# Reading a minibinder's interface with an OB-fold protein

The target is a Zn-ribbon domain-containing OB-fold protein from Oceanobacillus jeddahense.

Target sequence: MNIAISQCSNCQWEWVGEKQYCPKCLSDDYVIIESDGVGTVYSHTIIHAAPDKYKNLAPYTIALVDMTEKIRLSTRSLNESISIGDTVQITEIKNGAYIVDKVES

Starting binder, 75 residues: MLETALMFAAFYLMMFEFKVNGPVEIREEPRREGNRRLIYYILTYYDYRERKYLTLTFAFDLDKGEFEFKEFREN

The predicted pose of the binder on its target:
């Protein structure tokens, strides 16, 4: 899925998600750039235990994904077999969390 | 690799709906486990809804360049 990336016109900082001001310089002058939602796995880990009140939830793989040189997203990966350097695609946003899956090579 | 551990912890805490601010304590501890060279990142938070301390521990494997989730604990 495509995602919107905001880029500050004053300092060129980039972010995802809605913000009223640039988080770096507090300018309200920014533009929207469309991204294809493809990124590269920077790091990942498997969370194999849930807190007691969320017991029986399946293990989750967390992937940190580089979308641009300036944007690293925390995501949940549908594919448990991802490796550093893999290409992933955002498939949905659920409860404020980005969901990614490995792109078949 | 502290920033990476903090990103994993922030996602964990958001995903399971814990009510925290930033960490109240950060410990970084080199450790050996057999032939493995690790750096432990032990991150403590205060849950202001449940009034408990939470500890998340991640280990960075210096040889593999990979993180492992080690522990979540409530006190």

The binder lays its first helix across the target's strands and reaches toward the loop holding target Pro51 and Tyr54. Alongside, the binder's fourth strand makes backbone hydrogen bonds to target Thr45 and His48. All structures and binding effects here are computed and would need testing in the laboratory.

Each mutant is compared with the template, the best design so far, beginning with this one.

## The helix and its neighbouring strand

Binder Phe8, in the first helix, rests against target Ser43, His44, Thr45, Ile62 and Leu64. How would F8L change the binder's engagement with the target?

Prediction: It weakens engagement. Leucine reaches only Thr45 and Leu64. Binder Thr4 picks up target Tyr42, but binder Phe11 loses target Arg76. A smaller greasy side chain probably cannot cover this patch as the ring does.

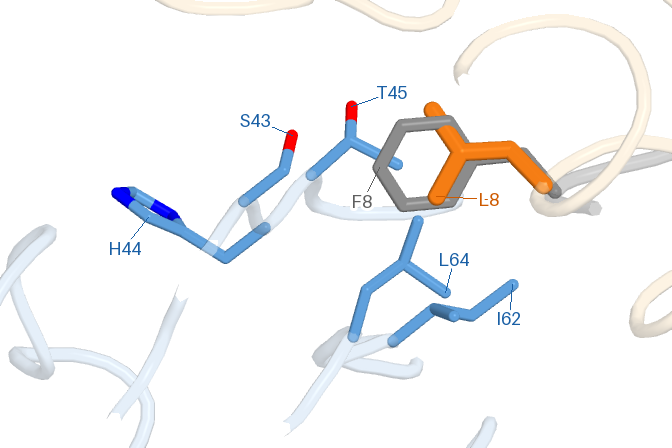
F8L beside target Ser43, His44, Thr45, Ile62 and Leu64, with the old side chain gray, the new one orange and target residues blue. In every panel, a dashed line is a polar contact in that particular model; the text counts only contacts that most of the models share.

At the helix's end, binder Phe16 touches target Ala50, Pro51, Tyr54, Leu57 and Tyr60, while Phe67 in the fourth strand bonds through its backbone to target Thr45. Does binding rise after F16L/F67M?

Prediction: Yes, it rises, and this mutant becomes the template. Leu16 keeps Pro51, Tyr54 and Tyr60 and adds a backbone hydrogen bond to Tyr54. Met67 preserves the Thr45 bond, while binder Tyr12 loses target Pro51. Leucine may let the helix settle closer to the loop, but neither swap can be credited alone.

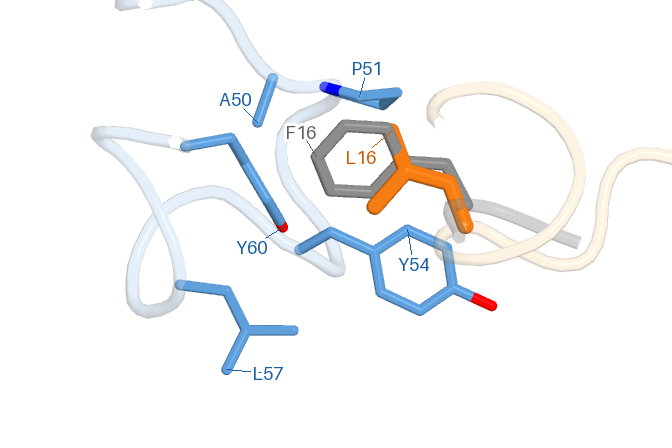
F16L with target Ala50, Pro51, Tyr54, Leu57 and Tyr60.

Binder Phe72, in the fourth strand, leans on target Pro51. Does F72M leave affinity intact?

Prediction: Yes, affinity is about the same, and the template keeps Phe72. Methionine also meets Pro51, suggesting that this contact needs a nonpolar surface more than an aromatic ring.

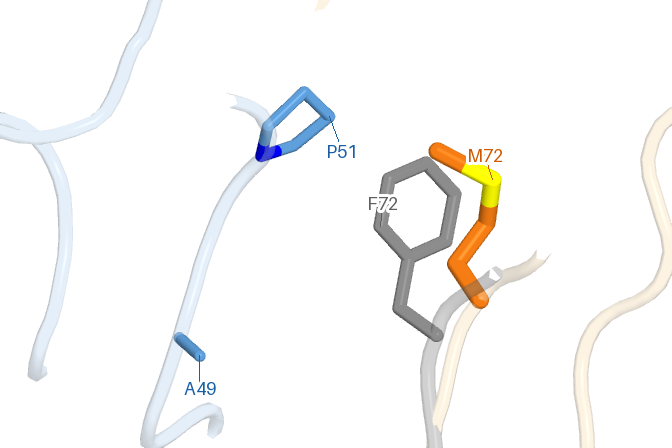
F72M near target Ala49 and Pro51.

## Along the first helix

Binder Phe11 sits mid-helix against target Ile62, Ser74, Thr75, Arg76 and Ala97. What would F11A do to engagement?

Prediction: Engagement weakens. Alanine touches only Ile62. Its methyl group presumably leaves bare much of the surface that the ring covers.

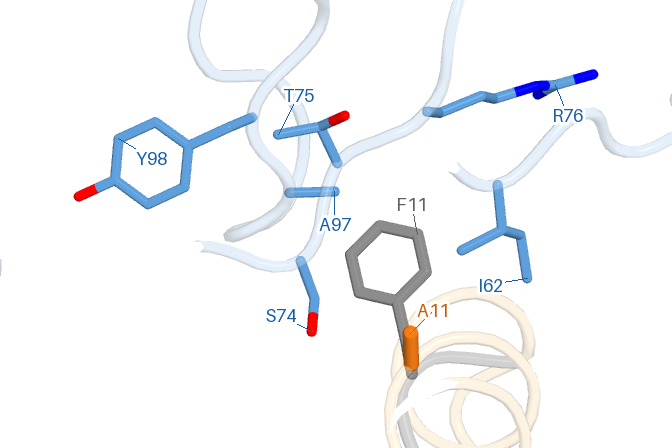
F11A with target Ile62, Ser74, Thr75, Arg76, Ala97 and Tyr98.

Near the start of the helix, binder Thr4 contacts target Leu64. Does binding rise after T4P?

Prediction: Yes, it rises, and Pro4 joins the template. Proline only grazes target Tyr42, Ser43 and Leu64. Elsewhere, binder Glu3 gains a salt bridge to target Arg72, binder Phe11 reaches target Tyr60, and binder Phe69 makes a backbone hydrogen bond to target His48. Proline is often tolerated in a helix's first turn, and here it may help by positioning other residues.

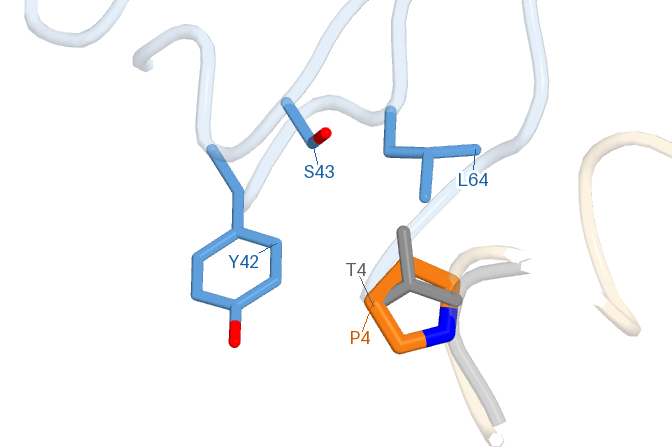
T4P near target Tyr42, Ser43 and Leu64.

Binder Tyr12, also in the helix, lies against target Ile47. Is affinity intact after Y12H?

Prediction: Affinity actually increases, so His12 is carried forward. Histidine keeps Ile47 and both touches and hydrogen-bonds to target Tyr60, while binder Glu17 now nestles against target Tyr54. The smaller ring seems to place a polar nitrogen where Tyr60 can use it.

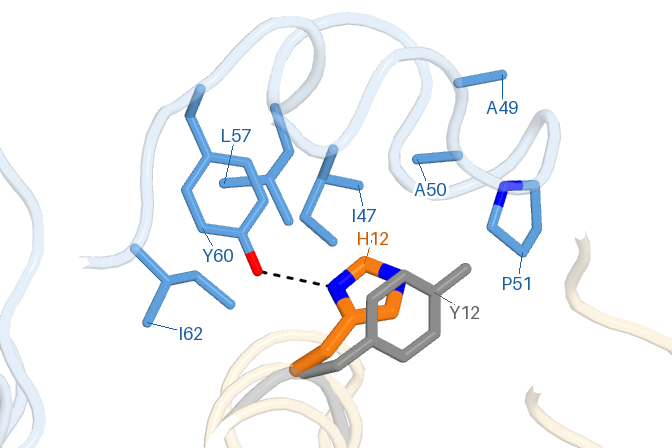
Y12H among target Ile47, Pro51, Leu57, Tyr60 and Ile62.

## The fourth strand and the helix face

Binder Glu74, in the fourth strand, only brushes target Pro51. How would E74R alter engagement?

Prediction: It weakens engagement greatly. Arginine makes no lasting contact with the target. Reversing the charge could disturb the binder itself, but the contacts do not explain so large a loss.

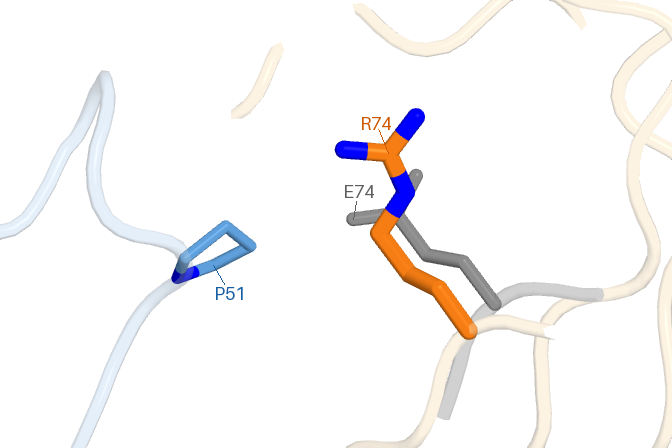
E74R near target Pro51.

The template's helix still has Phe8 covering target Ser43, His44, Thr45, Ile62 and Leu64. Does binding rise after F8H?

Prediction: No, it falls steeply. Histidine finds no stable contact, and the binder adopts a different pose. Taken with the leucine mutant, this suggests that the site wants both size and hydrophobicity, which a small polar ring cannot supply.

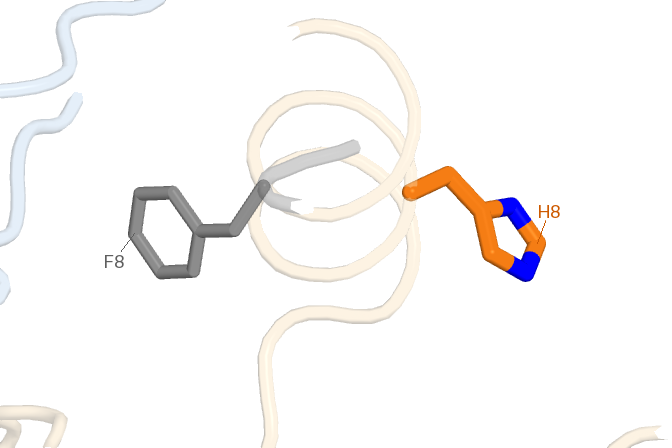
F8H, with the old binder laid onto the new pose and no target residue close enough to draw.

Binder Glu68, in the fourth strand, makes glancing contact with target Thr45. Does E68K leave affinity intact?

Prediction: No, affinity drops sharply. Lysine grazes Thr45 just as glutamate does, so the contacts offer no explanation. The acidic side chain may matter to the binder's fold or charge balance.

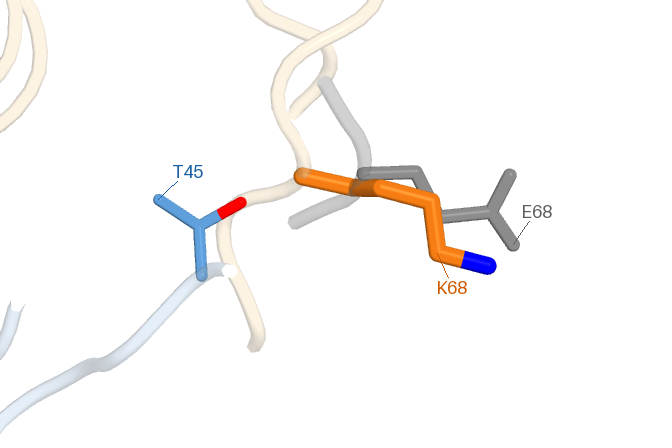
E68K beside target Thr45.

## Around the target's loop

In the current template, binder Met15, late in the helix, rests on target Leu57. How would M15E change engagement?

Prediction: Engagement is much weaker. Glutamate holds no steady contact, and the binder shifts. Binder Phe18 gains target Tyr54, but binder His12 loses target Ile47, Leu16 loses target Pro51, and Glu17 loses its hydrogen bond to Tyr54. A charge is probably costly beside the greasy Leu57.

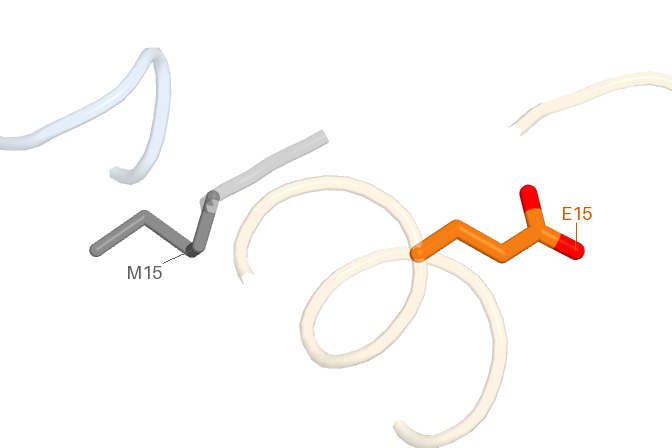
M15E, with the old binder laid onto the new pose and no target residue near enough to show.

Binder Glu17, in the loop after the helix, lies against target Tyr54 and hydrogen-bonds to it. Does binding rise after E17K?

Prediction: No, it falls a long way, and the binder can no longer be placed reliably on the target. Glutamate can accept a hydrogen bond from a tyrosine hydroxyl and lysine's side chain cannot, which may account for the loss.

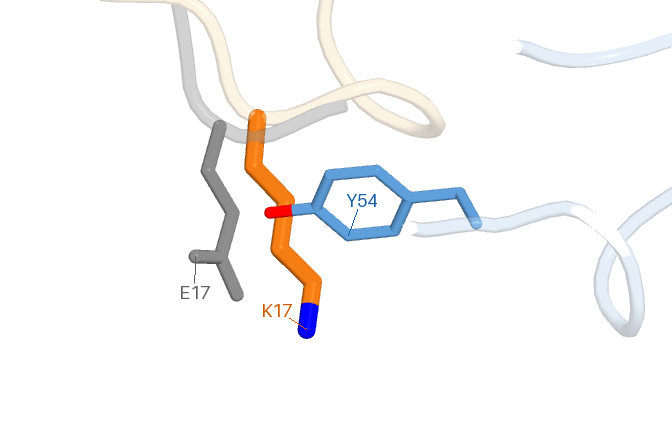
E17K near target Tyr54, with the mutant laid onto the earlier design's pose.

Back in the fourth strand, binder Glu74 skims target Pro51. Is affinity intact after E74D?

Prediction: No, affinity drops, though less than with arginine. Aspartate makes no persistent target contact. Since it keeps the negative charge, charge cannot be the whole story. Glutamate's length or greater suitability for a strand may count, but the contacts leave this open.

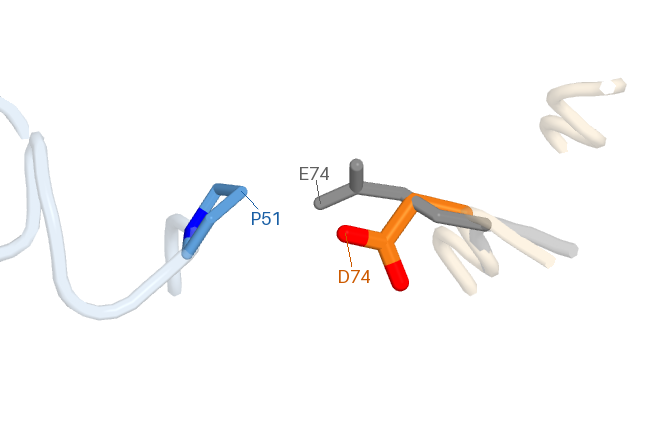
E74D near target Pro51.

Binder Phe69, in the same strand, contacts target Ile47 and His48 and bonds through its backbone to target Thr45. What would F69L do to engagement?

Prediction: It weakens engagement. Leucine retains only Ile47. The backbone bond goes too, suggesting that the ring helps hold the binder's strand against the target's.

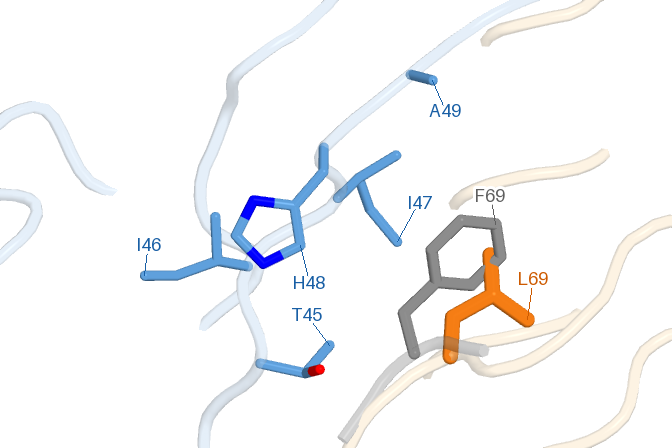
F69L alongside target Thr45, Ile46, Ile47, His48 and Ala49.

## The helix's middle and end

Binder Phe11 now touches target Tyr60, Ile62, Ser74, Thr75, Arg76 and Ala97, and binder Met15, a turn along, touches target Leu57. Does binding rise after F11Y/M15I?

Prediction: No, it falls markedly. Tyr11 keeps those neighbours except Ala97, and Ile15 still meets Leu57, while binder Glu17 no longer lies against target Tyr54. The added hydroxyl may fit poorly, or branched isoleucine may sit awkwardly in the helix. The two effects cannot be separated.

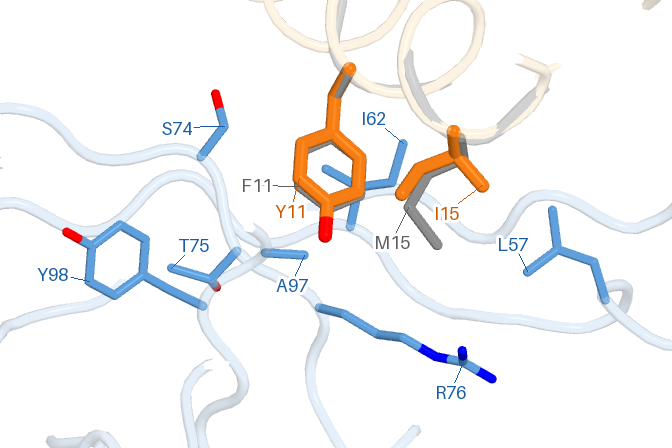
F11Y/M15I with target Leu57, Ile62, Ser74, Thr75, Arg76 and Ala97.

Binder Leu16, at the helix's end, contacts target Pro51 and Tyr54, with a backbone hydrogen bond to the latter. Does L16H leave affinity intact?

Prediction: No, affinity drops heavily, and no trustworthy binding pose emerges. Both phenylalanine and leucine are accommodated here, so histidine's polarity is a likelier problem than its size.

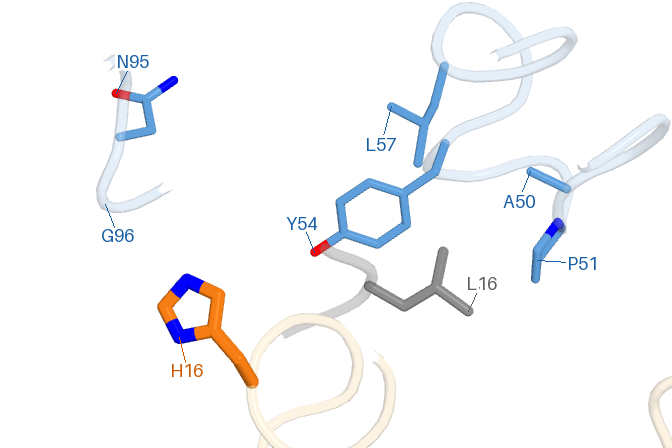
L16H near target Ala50, Pro51, Tyr54 and Leu57, with the mutant laid onto the earlier design's pose.

Binder His12 touches target Ile47 and Tyr60 and hydrogen-bonds to the latter, while binder Glu68 grazes target Thr45. How would H12Y/E68Y change engagement?

Prediction: It weakens engagement severely. Tyr12 keeps only Ile47, and Tyr68 still just brushes Thr45. Losing Tyr60 fits the earlier comparison at position 12, and losing Glu68 echoes the lysine mutant, but this pair cannot show how much each swap costs.

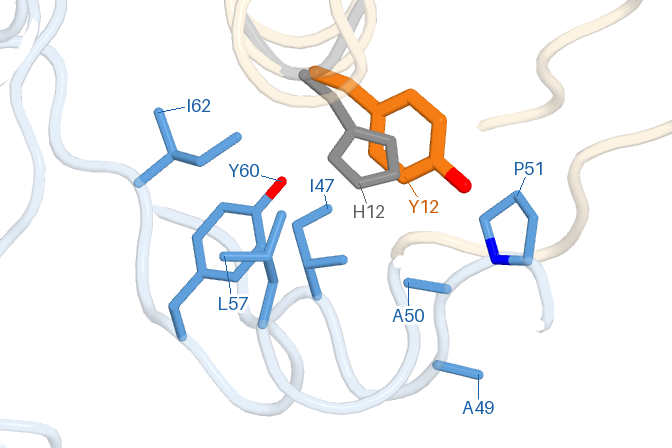
H12Y with target Ile47, Pro51, Leu57, Tyr60 and Ile62.

## What this target wants

The best design carries T4P/Y12H/F16L/F67M. It is predicted to bind far better than the starting binder, with a confidently modelled interface.

Final sequence: MLEPALMFAAFHLMMLEFKVNGPVEIREEPRREGNRRLIYYILTYYDYRERKYLTLTFAFDLDKGEMEFKEFREN

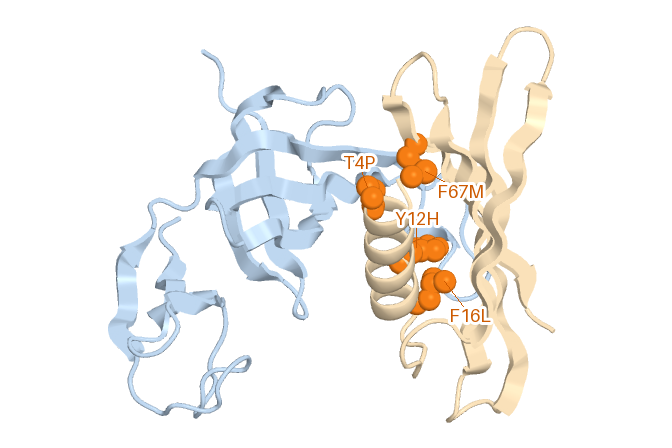
The final complex, with the target pale blue, the binder pale orange and side chains that differ from the start as orange spheres.

The predictions favor a helix presenting large nonpolar rings to the target's strands: binder Phe8 over target Thr45, Ile62 and Leu64, and binder Phe11 over target Ile62 and Ser74 through Arg76. Proline at binder position 4 accompanies a salt bridge from binder Glu3 to target Arg72.

Toward the target's loop, they favor histidine at binder position 12 to bond with target Tyr60, methionine at 15 against target Leu57, and glutamate at 17 to bond with target Tyr54. Binder position 16 suits a nonpolar side chain, with leucine's advantage seen only together with Met67. In the fourth strand, they favor backbone bonding to target Thr45, supported by Phe69, while either phenylalanine or methionine serves at 72.

The predictions argue against shrinking binder Phe8, Phe11 or Phe69, putting histidine at 8 or 16, placing glutamate at 15 or lysine at 17, and combining Tyr11 with Ile15. They also favor keeping binder Glu68 and Glu74, even though both hardly reach the target.